The target was a bacterial 2Fe-2S ferredoxin-type domain-containing protein.

Target sequence: MPIVTLMPSGRFIEVPSGTLLFDAACRAGLPVASSCSAEAVCGKCVMKIQSGMEKLSAPTEHEKRLLLRDKREASERISCMVRLYGDCTVSTSYW

Starting antibody Fv, with heavy (HC) and light (LC) chains each numbered sequentially: VH: EVQLVQSGAEVKKPGESLKISCRGSGYKYRLPVLGWVRQMPGKGLEWMGIINPSDSDTRYSPSFQGQVTISADKSINTAYLQWSSLKASDTAMYYCARMGGIRMDEDKGDQYWGQGTLVTVSS VL: DIQMTQSPSSLSASVGDRVTITCRASQSIGNSLNWYQQKPGKTPKLLIYAASKLASGVPSRFSGSGSGTDFTLTISSLQPEDFATYYCQQDYVDGKYSFGQGTKVEIK

Co-folded model of the target and the binder:
Amino acid sequence: MPIVTLMPSGRFIEVPSGTLLFDAACRAGLPVASSCSAEAVCGKCVMKIQSGMEKLSAPTEHEKRLLLRDKREASERISCMVRLYGDCTVSTSYW
Amino acid sequence: EVQLVQSGAEVKKPGESLKISCRGSGYKYRLPVLGWVRQMPGKGLEWMGIINPSDSDTRYSPSFQGQVTISADKSINTAYLQWSSLKASDTAMYYCARMGGIRMDEDKGDQYWGQGTLVTVSS
Amino acid sequence: DIQMTQSPSSLSASVGDRVTITCRASQSIGNSLNWYQQKPGKTPKLLIYAASKLASGVPSRFSGSGSGTDFTLTISSLQPEDFATYYCQQDYVDGKYSFGQGTKVEIK
Repeated sequence: MPIVTLMPSGRFIEVPSGTLLFDAACRAGLPVASSCSAEAVCGKCVMKIQSGMEKLSAPTEHEKRLLLRDKREASERISCMVRLYGDCTVSTSYW
Repeated sequence: EVQLVQSGAEVKKPGESLKISCRGSGYKYRLPVLGWVRQMPGKGLEWMGIINPSDSDTRYSPSFQGQVTISADKSINTAYLQWSSLKASDTAMYYCARMGGIRMDEDKGDQYWGQGTLVTVSS
Repeated sequence: DIQMTQSPSSLSASVGDRVTITCRASQSIGNSLNWYQQKPGKTPKLLIYAASKLASGVPSRFSGSGSGTDFTLTISSLQPEDFATYYCQQDYVDGKYSFGQGTKVEIK
């Protein structure tokens, strides 16, 4: 069962394998920026992957287009399009 | 099963350095975030800071920024609290704690606390 | 910095009494509020997290309520083992946690 660590708040949550990163962060009680209710349209629920990128689902072409459009860093993922398969640490500027 | 074991009590003089430890153990031990808490004699609890041992990402409470160093060695599941120059006002009990984990399928909070390390700094 | 203010500083109550303790945050913290119990000479114990959720193994006579800036811990029927000091603590979004000053509960 993956553990997601959310920095800088220091919260963590143990979730079933295949859980959406967005859902894990919301269940941990942290605000997640979204204008699309996690429907992968707006690209605003971006998180930095501090560690464990290799434990996450690979980006779809749709996710890649949104990340490129918004000029996101290589360490950044759209949380509503990411599934968790192992331990990771994630952050945003507003946690 | 999961345990946080702290180093033993310390008696020091003002101006001396000190490094105390908190070691995690348990069958399926994982230490995603550790915090340090001070309790001065007869006083309440004070958060000092937190560390993520996986990458040493460290966050200090404003009152403790620049006053102590929090560090970790993930290879031995140990976190540290360190002073370069102790003051008499550093006399306190110091706790380490594994912070605010929850399980999505149970929606329950768990925490683990070390037994405490008493630090006495004689004036 | 987020200041946490508890009220009262201490209280005395009888076994069976309903006891309430309040905690106020200096700014909105949503539901990011925990309650701890500490008995003399012991380590702190988590009672309530996320303002209202009971931690593992905590008796159901303990409950938490509130959101934003105003929070309450309630003990519905005080028991002799509830003699302790209670702390609220915020774990809002920046890793800079803070505790309230504590409330000592004495049982007559």

All structures and binding changes described here were computational predictions, and none was confirmed by measurement.

Note on HC N52D + LC Y97N: predicted binding went down relative to the starting design, which served as the initial template. The substitutions added a negative charge to CDR-H2 and removed an aromatic ring from CDR-L3. Neither design could be placed reliably on the target, so no contact explained the decline.

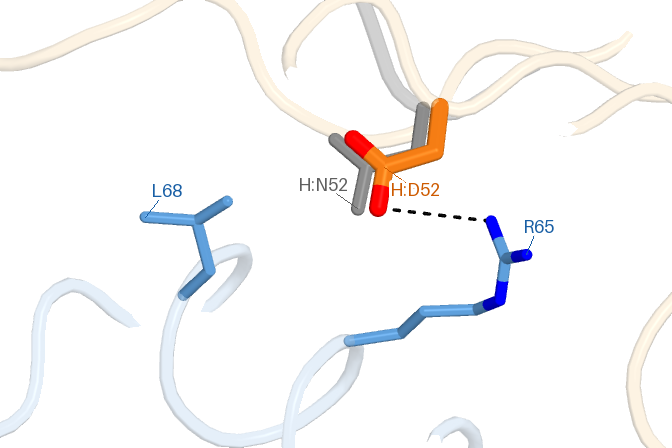
HC N52D near target R65 and L68, with the template overlaid on the variant's pose (old side chain gray, new side chain orange, target residues blue). The close-ups each come from a single predicted structure, whose polar contacts are dashed; the text follows the consensus of the predictions, so the two can differ.

Carrying LC D94E, the modelled complex appeared less stable than that of the template. This CDR-L3 substitution kept the charge and lengthened the side chain by one methylene. The binding mode remained uncertain, leaving the cause unknown.

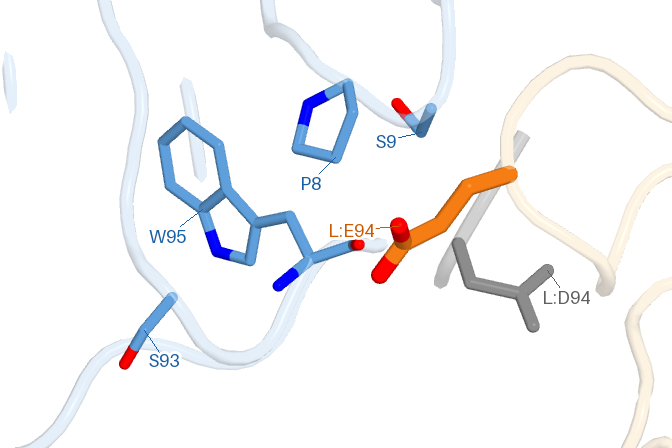
LC D94E with target P8, S9, S93 and W95.

The HC R59S variant was expected to bind less tightly than the template. A long, positively charged CDR-H2 side chain gave way to a short, neutral one, but again there was no dependable pose from which to interpret the result.

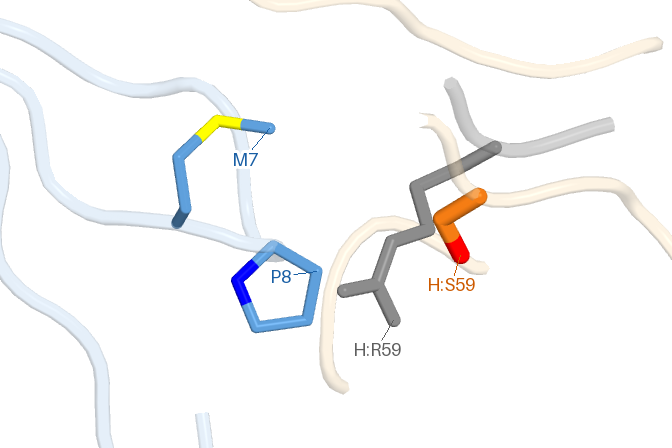
HC R59S with target M7 and P8.

With HC G100V + D107E introduced, predicted affinity rose sharply, and a defined binding mode emerged. In CDR-H3, V100 grazed target F12, while E107 formed a salt bridge with R27 on a target helix. Valine favors an extended backbone and may have restrained the loop, and glutamate reaches farther than aspartate, but their contributions were not separated. This variant became the template.

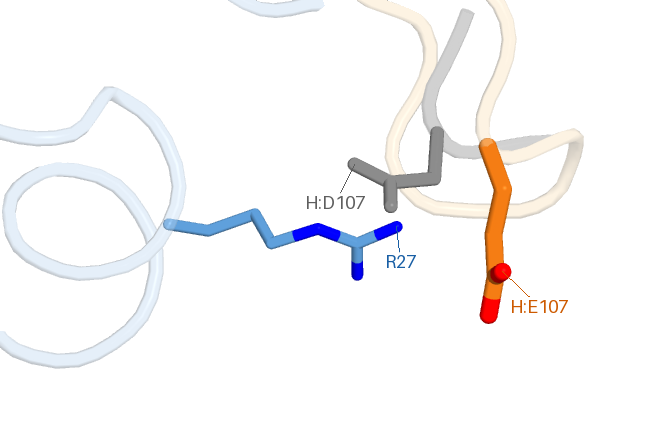
HC D107E with target R27.

Note on HC M99G + G101F: predicted binding went up. HC position 99 only brushed target G10 and F12, whether methionine or glycine. At HC 101, however, marginal contact with F12 gave way to phenylalanine packing against both F12 and E14, whose side chains share a face of a target strand. HC V100 gained a main-chain hydrogen bond with F12, and HC I102 settled against target R11 and A28.

These gains suggested that CDR-H3 fitted the strand more closely, although HC R30, HC R103 and LC S32 lost contacts with target M1, E14 and R11, respectively. Both substitutions were carried forward in the new template.

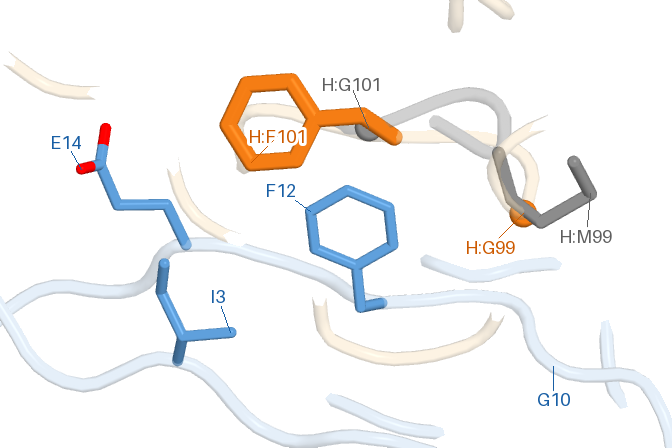
HC M99G + G101F with target I3, G10, F12 and E14.

Carrying HC F101I + LC V93M, the modelled complex appeared far less stable than that of the template. HC I101 still lay against target F12 but no longer against E14, and the hydrogen bonds from HC V100 to F12 and from HC E106 to R27 disappeared. In CDR-L3, V93 had contacted target S93 and formed a main-chain hydrogen bond with W95; M93 instead rested against P31, Y94 and W95 without that bond. New contacts from HC R30 and V33 evidently did not compensate, and either substitution could have contributed to the loss.

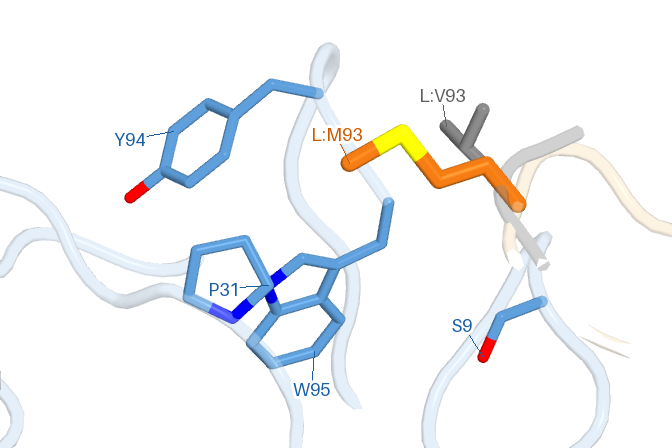
LC V93M with target S9, P31, Y94 and W95, with the template overlaid on the variant's pose.

The LC Y92M + Y97S variant was predicted to bind about as well as the template, which was retained. Both tyrosine and methionine at LC 92 made only glancing contacts around target P8 and W95. LC Y97 had lain against target P8 and S9 and hydrogen-bonded to the backbone of P8, S9 and G10, whereas the short serine made no persistent contact. Those interactions may have been dispensable or offset by other shifts, such as new packing of HC V33 against target M7.

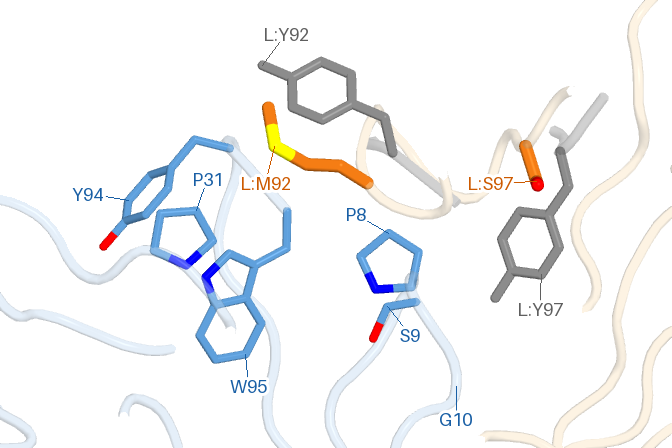
LC Y92M + Y97S with target P8, S9, G10, P31, Y94 and W95.

With HC R30L introduced, computed affinity fell steeply. In CDR-H1, the arginine had packed against target I3 and D87 and formed a salt bridge with D87, while leucine kept no lasting contact. CDR-H3 also lost interactions, including the HC R103 salt bridge to target E14 and HC M104 packing against V15. A shorter, uncharged side chain was probably a poor match for the nearby acidic surface. The template was unchanged.

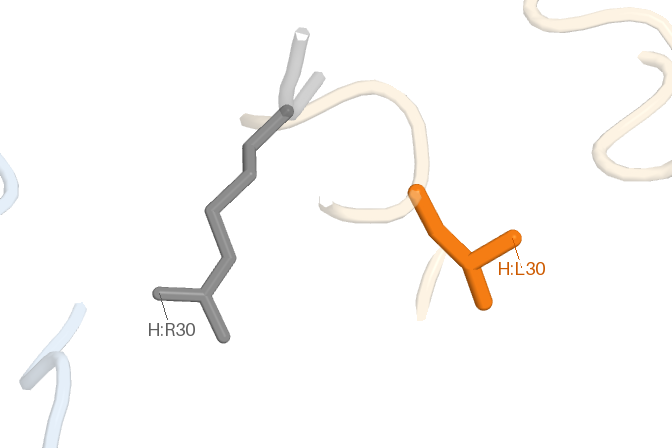
HC R30L, with the template overlaid on the variant's pose and no target residue close enough to be drawn.

Note on HC E107Y: predicted binding went down sharply, and the variant could not be positioned reliably. By this stage HC E107 only skimmed target R27, so direct contacts did not account for so large an effect. The negative charge may still have complemented the arginine, or the bulky ring may have disturbed CDR-H3.

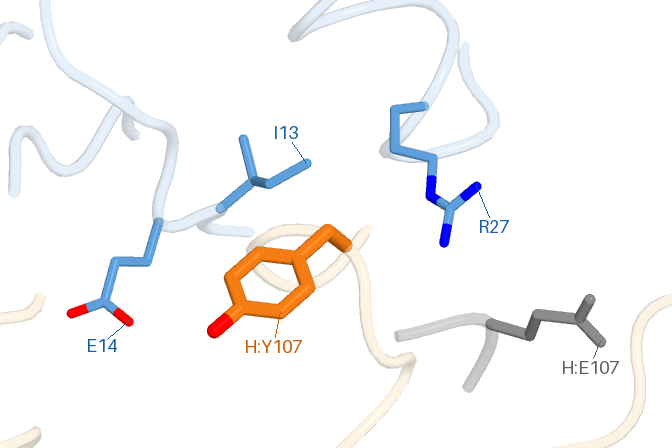
HC E107Y overlaid on the template's pose, with target I13, E14 and R27.

Carrying HC F101L + M104I, the modelled complex appeared much less stable than that of the template and lacked a well-defined binding mode. HC F101 had covered target F12 and E14. HC M104 had nestled among target I13, V15, P16, T19, D23 and R27, with its backbone hydrogen-bonded to E14 and R27. Flexible, unbranched methionine plausibly fitted this site between strand and helix better than β-branched isoleucine, but the simultaneous loss of the aromatic ring prevented attribution.

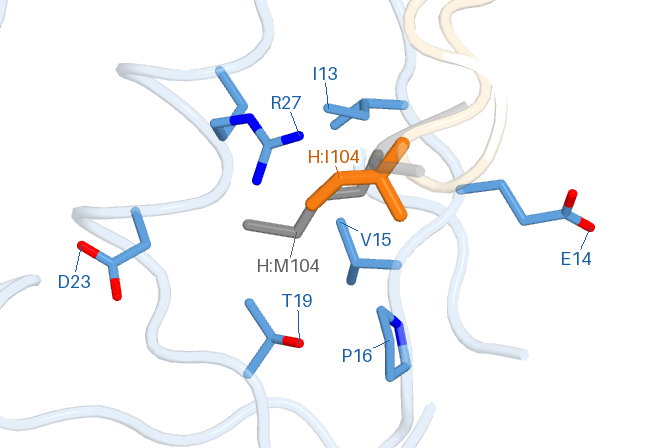
HC M104I with target I13, E14, V15, P16, T19, D23 and R27.

The HC V100E variant was expected to bind far less tightly than the template, and its placement was uncertain. HC V100 had formed a main-chain hydrogen bond with target F12. Glutamate can make the same bond in principle, so the penalty more likely came from confining a charge beside the target strand or from losing valine's preference for an extended conformation.

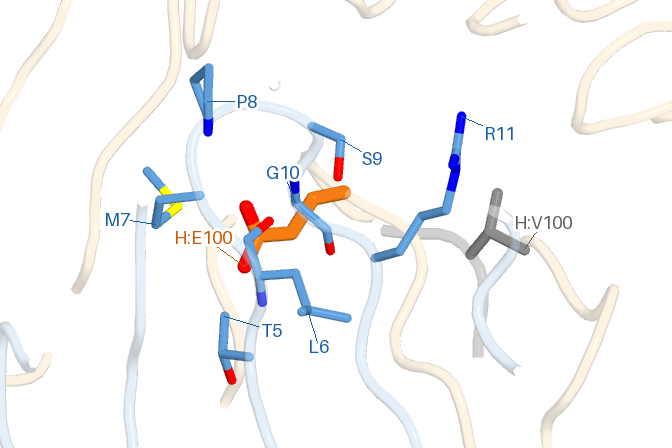
HC V100E overlaid on the template's pose, with target residues T5 through R11.

With HC E106Y introduced, predicted affinity dropped greatly, and no reliable pose remained. HC E106 had hydrogen-bonded to target R27 through its backbone, which did not by itself explain a side-chain preference. As at HC 107, exchanging an acid for a large aromatic residue may have weakened electrostatic attraction or altered the loop's shape.

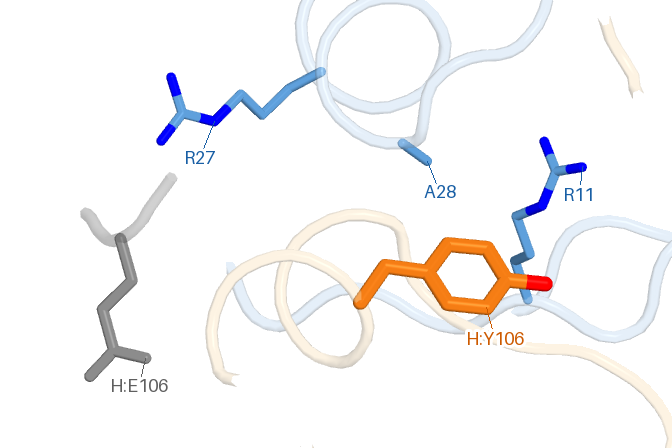
HC E106Y overlaid on the template's pose, with target R11, R27 and A28.

Note on HC F101I alone: predicted binding went down steeply. As in the earlier pairing with LC V93M, isoleucine kept contact with target F12 but not E14, and the HC V100 and E106 hydrogen bonds were lost. The LC gained hydrogen bonds to target R11 and P8 without rescuing the complex. F101I was therefore sufficient for a large loss, suggesting that the broad, flat ring helped seat CDR-H3 in a way that hydrophobicity alone could not.

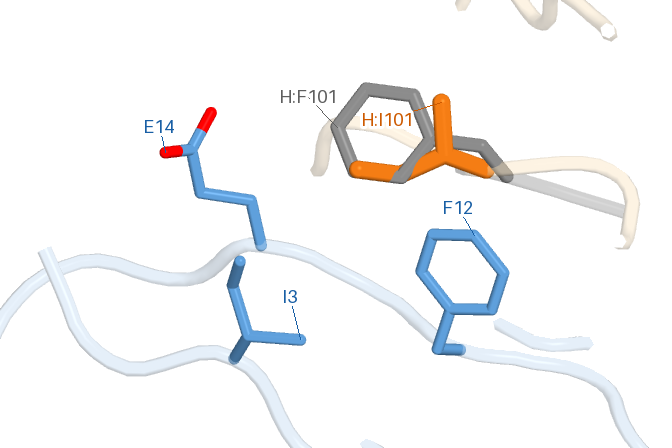
HC F101I with target I3, F12 and E14.

Carrying HC F101A + I102L, the modelled complex appeared far less stable than that of the template, with no settled binding mode. Alanine removed the ring that had spanned target F12 and E14. HC I102 had formed main-chain hydrogen bonds with both residues while packing against target R11, I13 and A28, and leucine's different branching may have disturbed that fit. Given the result for F101I, removal of the ring could have sufficed, so the effect of I102L remained unresolved.

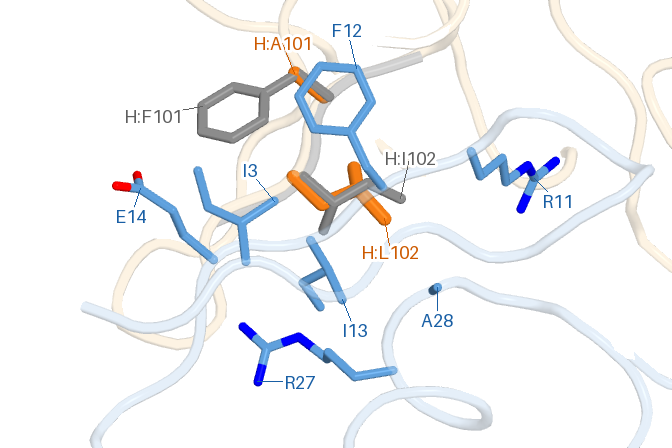
HC F101A + I102L with target I3, R11, F12, I13, E14, R27 and A28.

The LC Y49P variant was predicted to bind much less tightly than the template and could not be placed with confidence. This framework tyrosine had only light contact with target R11 and A28, which offered little explanation. Proline lacks a backbone NH and restricts the main chain, so it may have distorted the framework leading into CDR-L2.

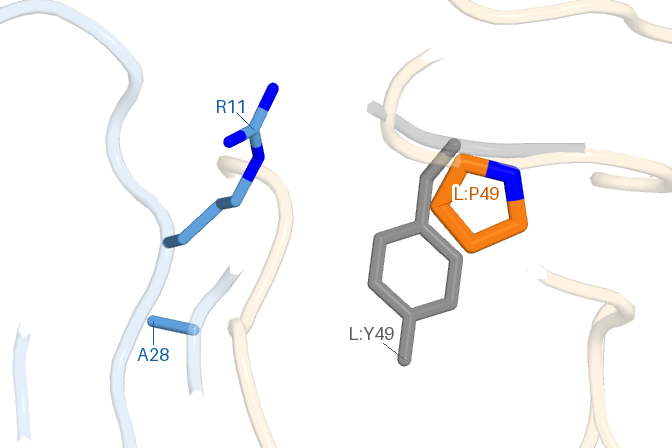
LC Y49P overlaid on the template's pose, with target R11 and A28.

With HC P32G introduced, computed affinity rose markedly. In CDR-H1, proline had pressed against target F12, whereas glycine scarcely reached it. HC R30 left target I3 and D87 to pack against F12 and form a salt bridge with E14, and HC V33 gained contact with target M7. HC I102 lost its packing against target R11. Removing the rigid proline ring probably gave CDR-H1 the room and flexibility to place its other residues more favorably. The substitution was kept.

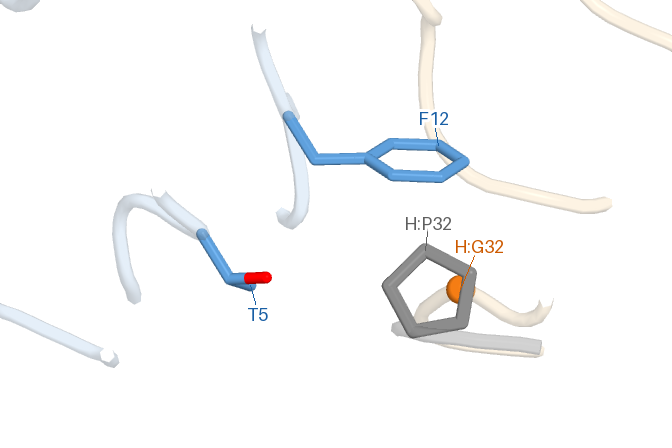
HC P32G with target T5 and F12.

This variant was the best design overall, combining HC P32G, M99G, G100V, G101F and D107E with an unchanged LC. It had a confidently modelled interface and was predicted to bind far better than the starting design.

Final sequence: VH: EVQLVQSGAEVKKPGESLKISCRGSGYKYRLGVLGWVRQMPGKGLEWMGIINPSDSDTRYSPSFQGQVTISADKSINTAYLQWSSLKASDTAMYYCARGVFIRMDEEKGDQYWGQGTLVTVSS VL: DIQMTQSPSSLSASVGDRVTITCRASQSIGNSLNWYQQKPGKTPKLLIYAASKLASGVPSRFSGSGSGTDFTLTISSLQPEDFATYYCQQDYVDGKYSFGQGTKVEIK

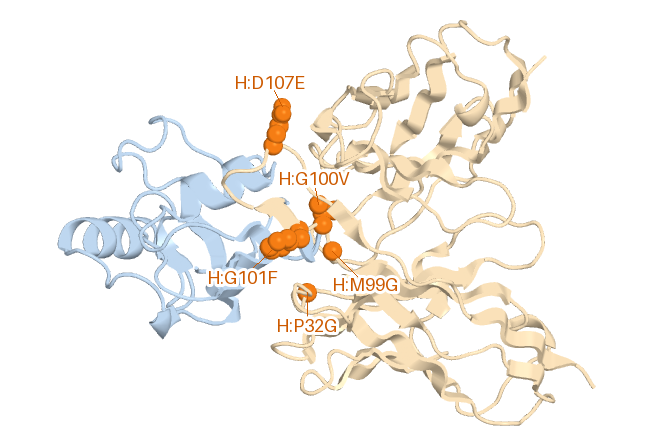
The whole final complex, with the target in pale blue, the binder in pale orange and side chains that differ from the start as orange spheres.

Overall, the predictions favored a binder that paired the CDR-H3 backbone with the target strand at F12 and E14, through HC V100, I102 and M104. The preferred side chains were an uncharged valine at HC 100 and a phenylalanine across F12 and E14 at HC 101. Hydrophobic I102 and M104 filled the space between strand and helix, although neither was varied alone. Target E14 was met by the positive charges of HC R30 and R103, acidic residues were favored over tyrosine at HC 106 and 107 near target R27, and glycine was favored over proline at HC 32.

Around this core, HC D57 and R59 hydrogen-bonded to target Q50, LC D91 formed a salt bridge with R11, and LC Y92 and V93 lay against Y94 and W95. LC Y92 and Y97 appeared replaceable, at least when changed together. The predictions argued against glutamate at HC 100, a smaller aliphatic residue at HC 101, leucine in place of the arginine at HC 30, and proline at LC 49.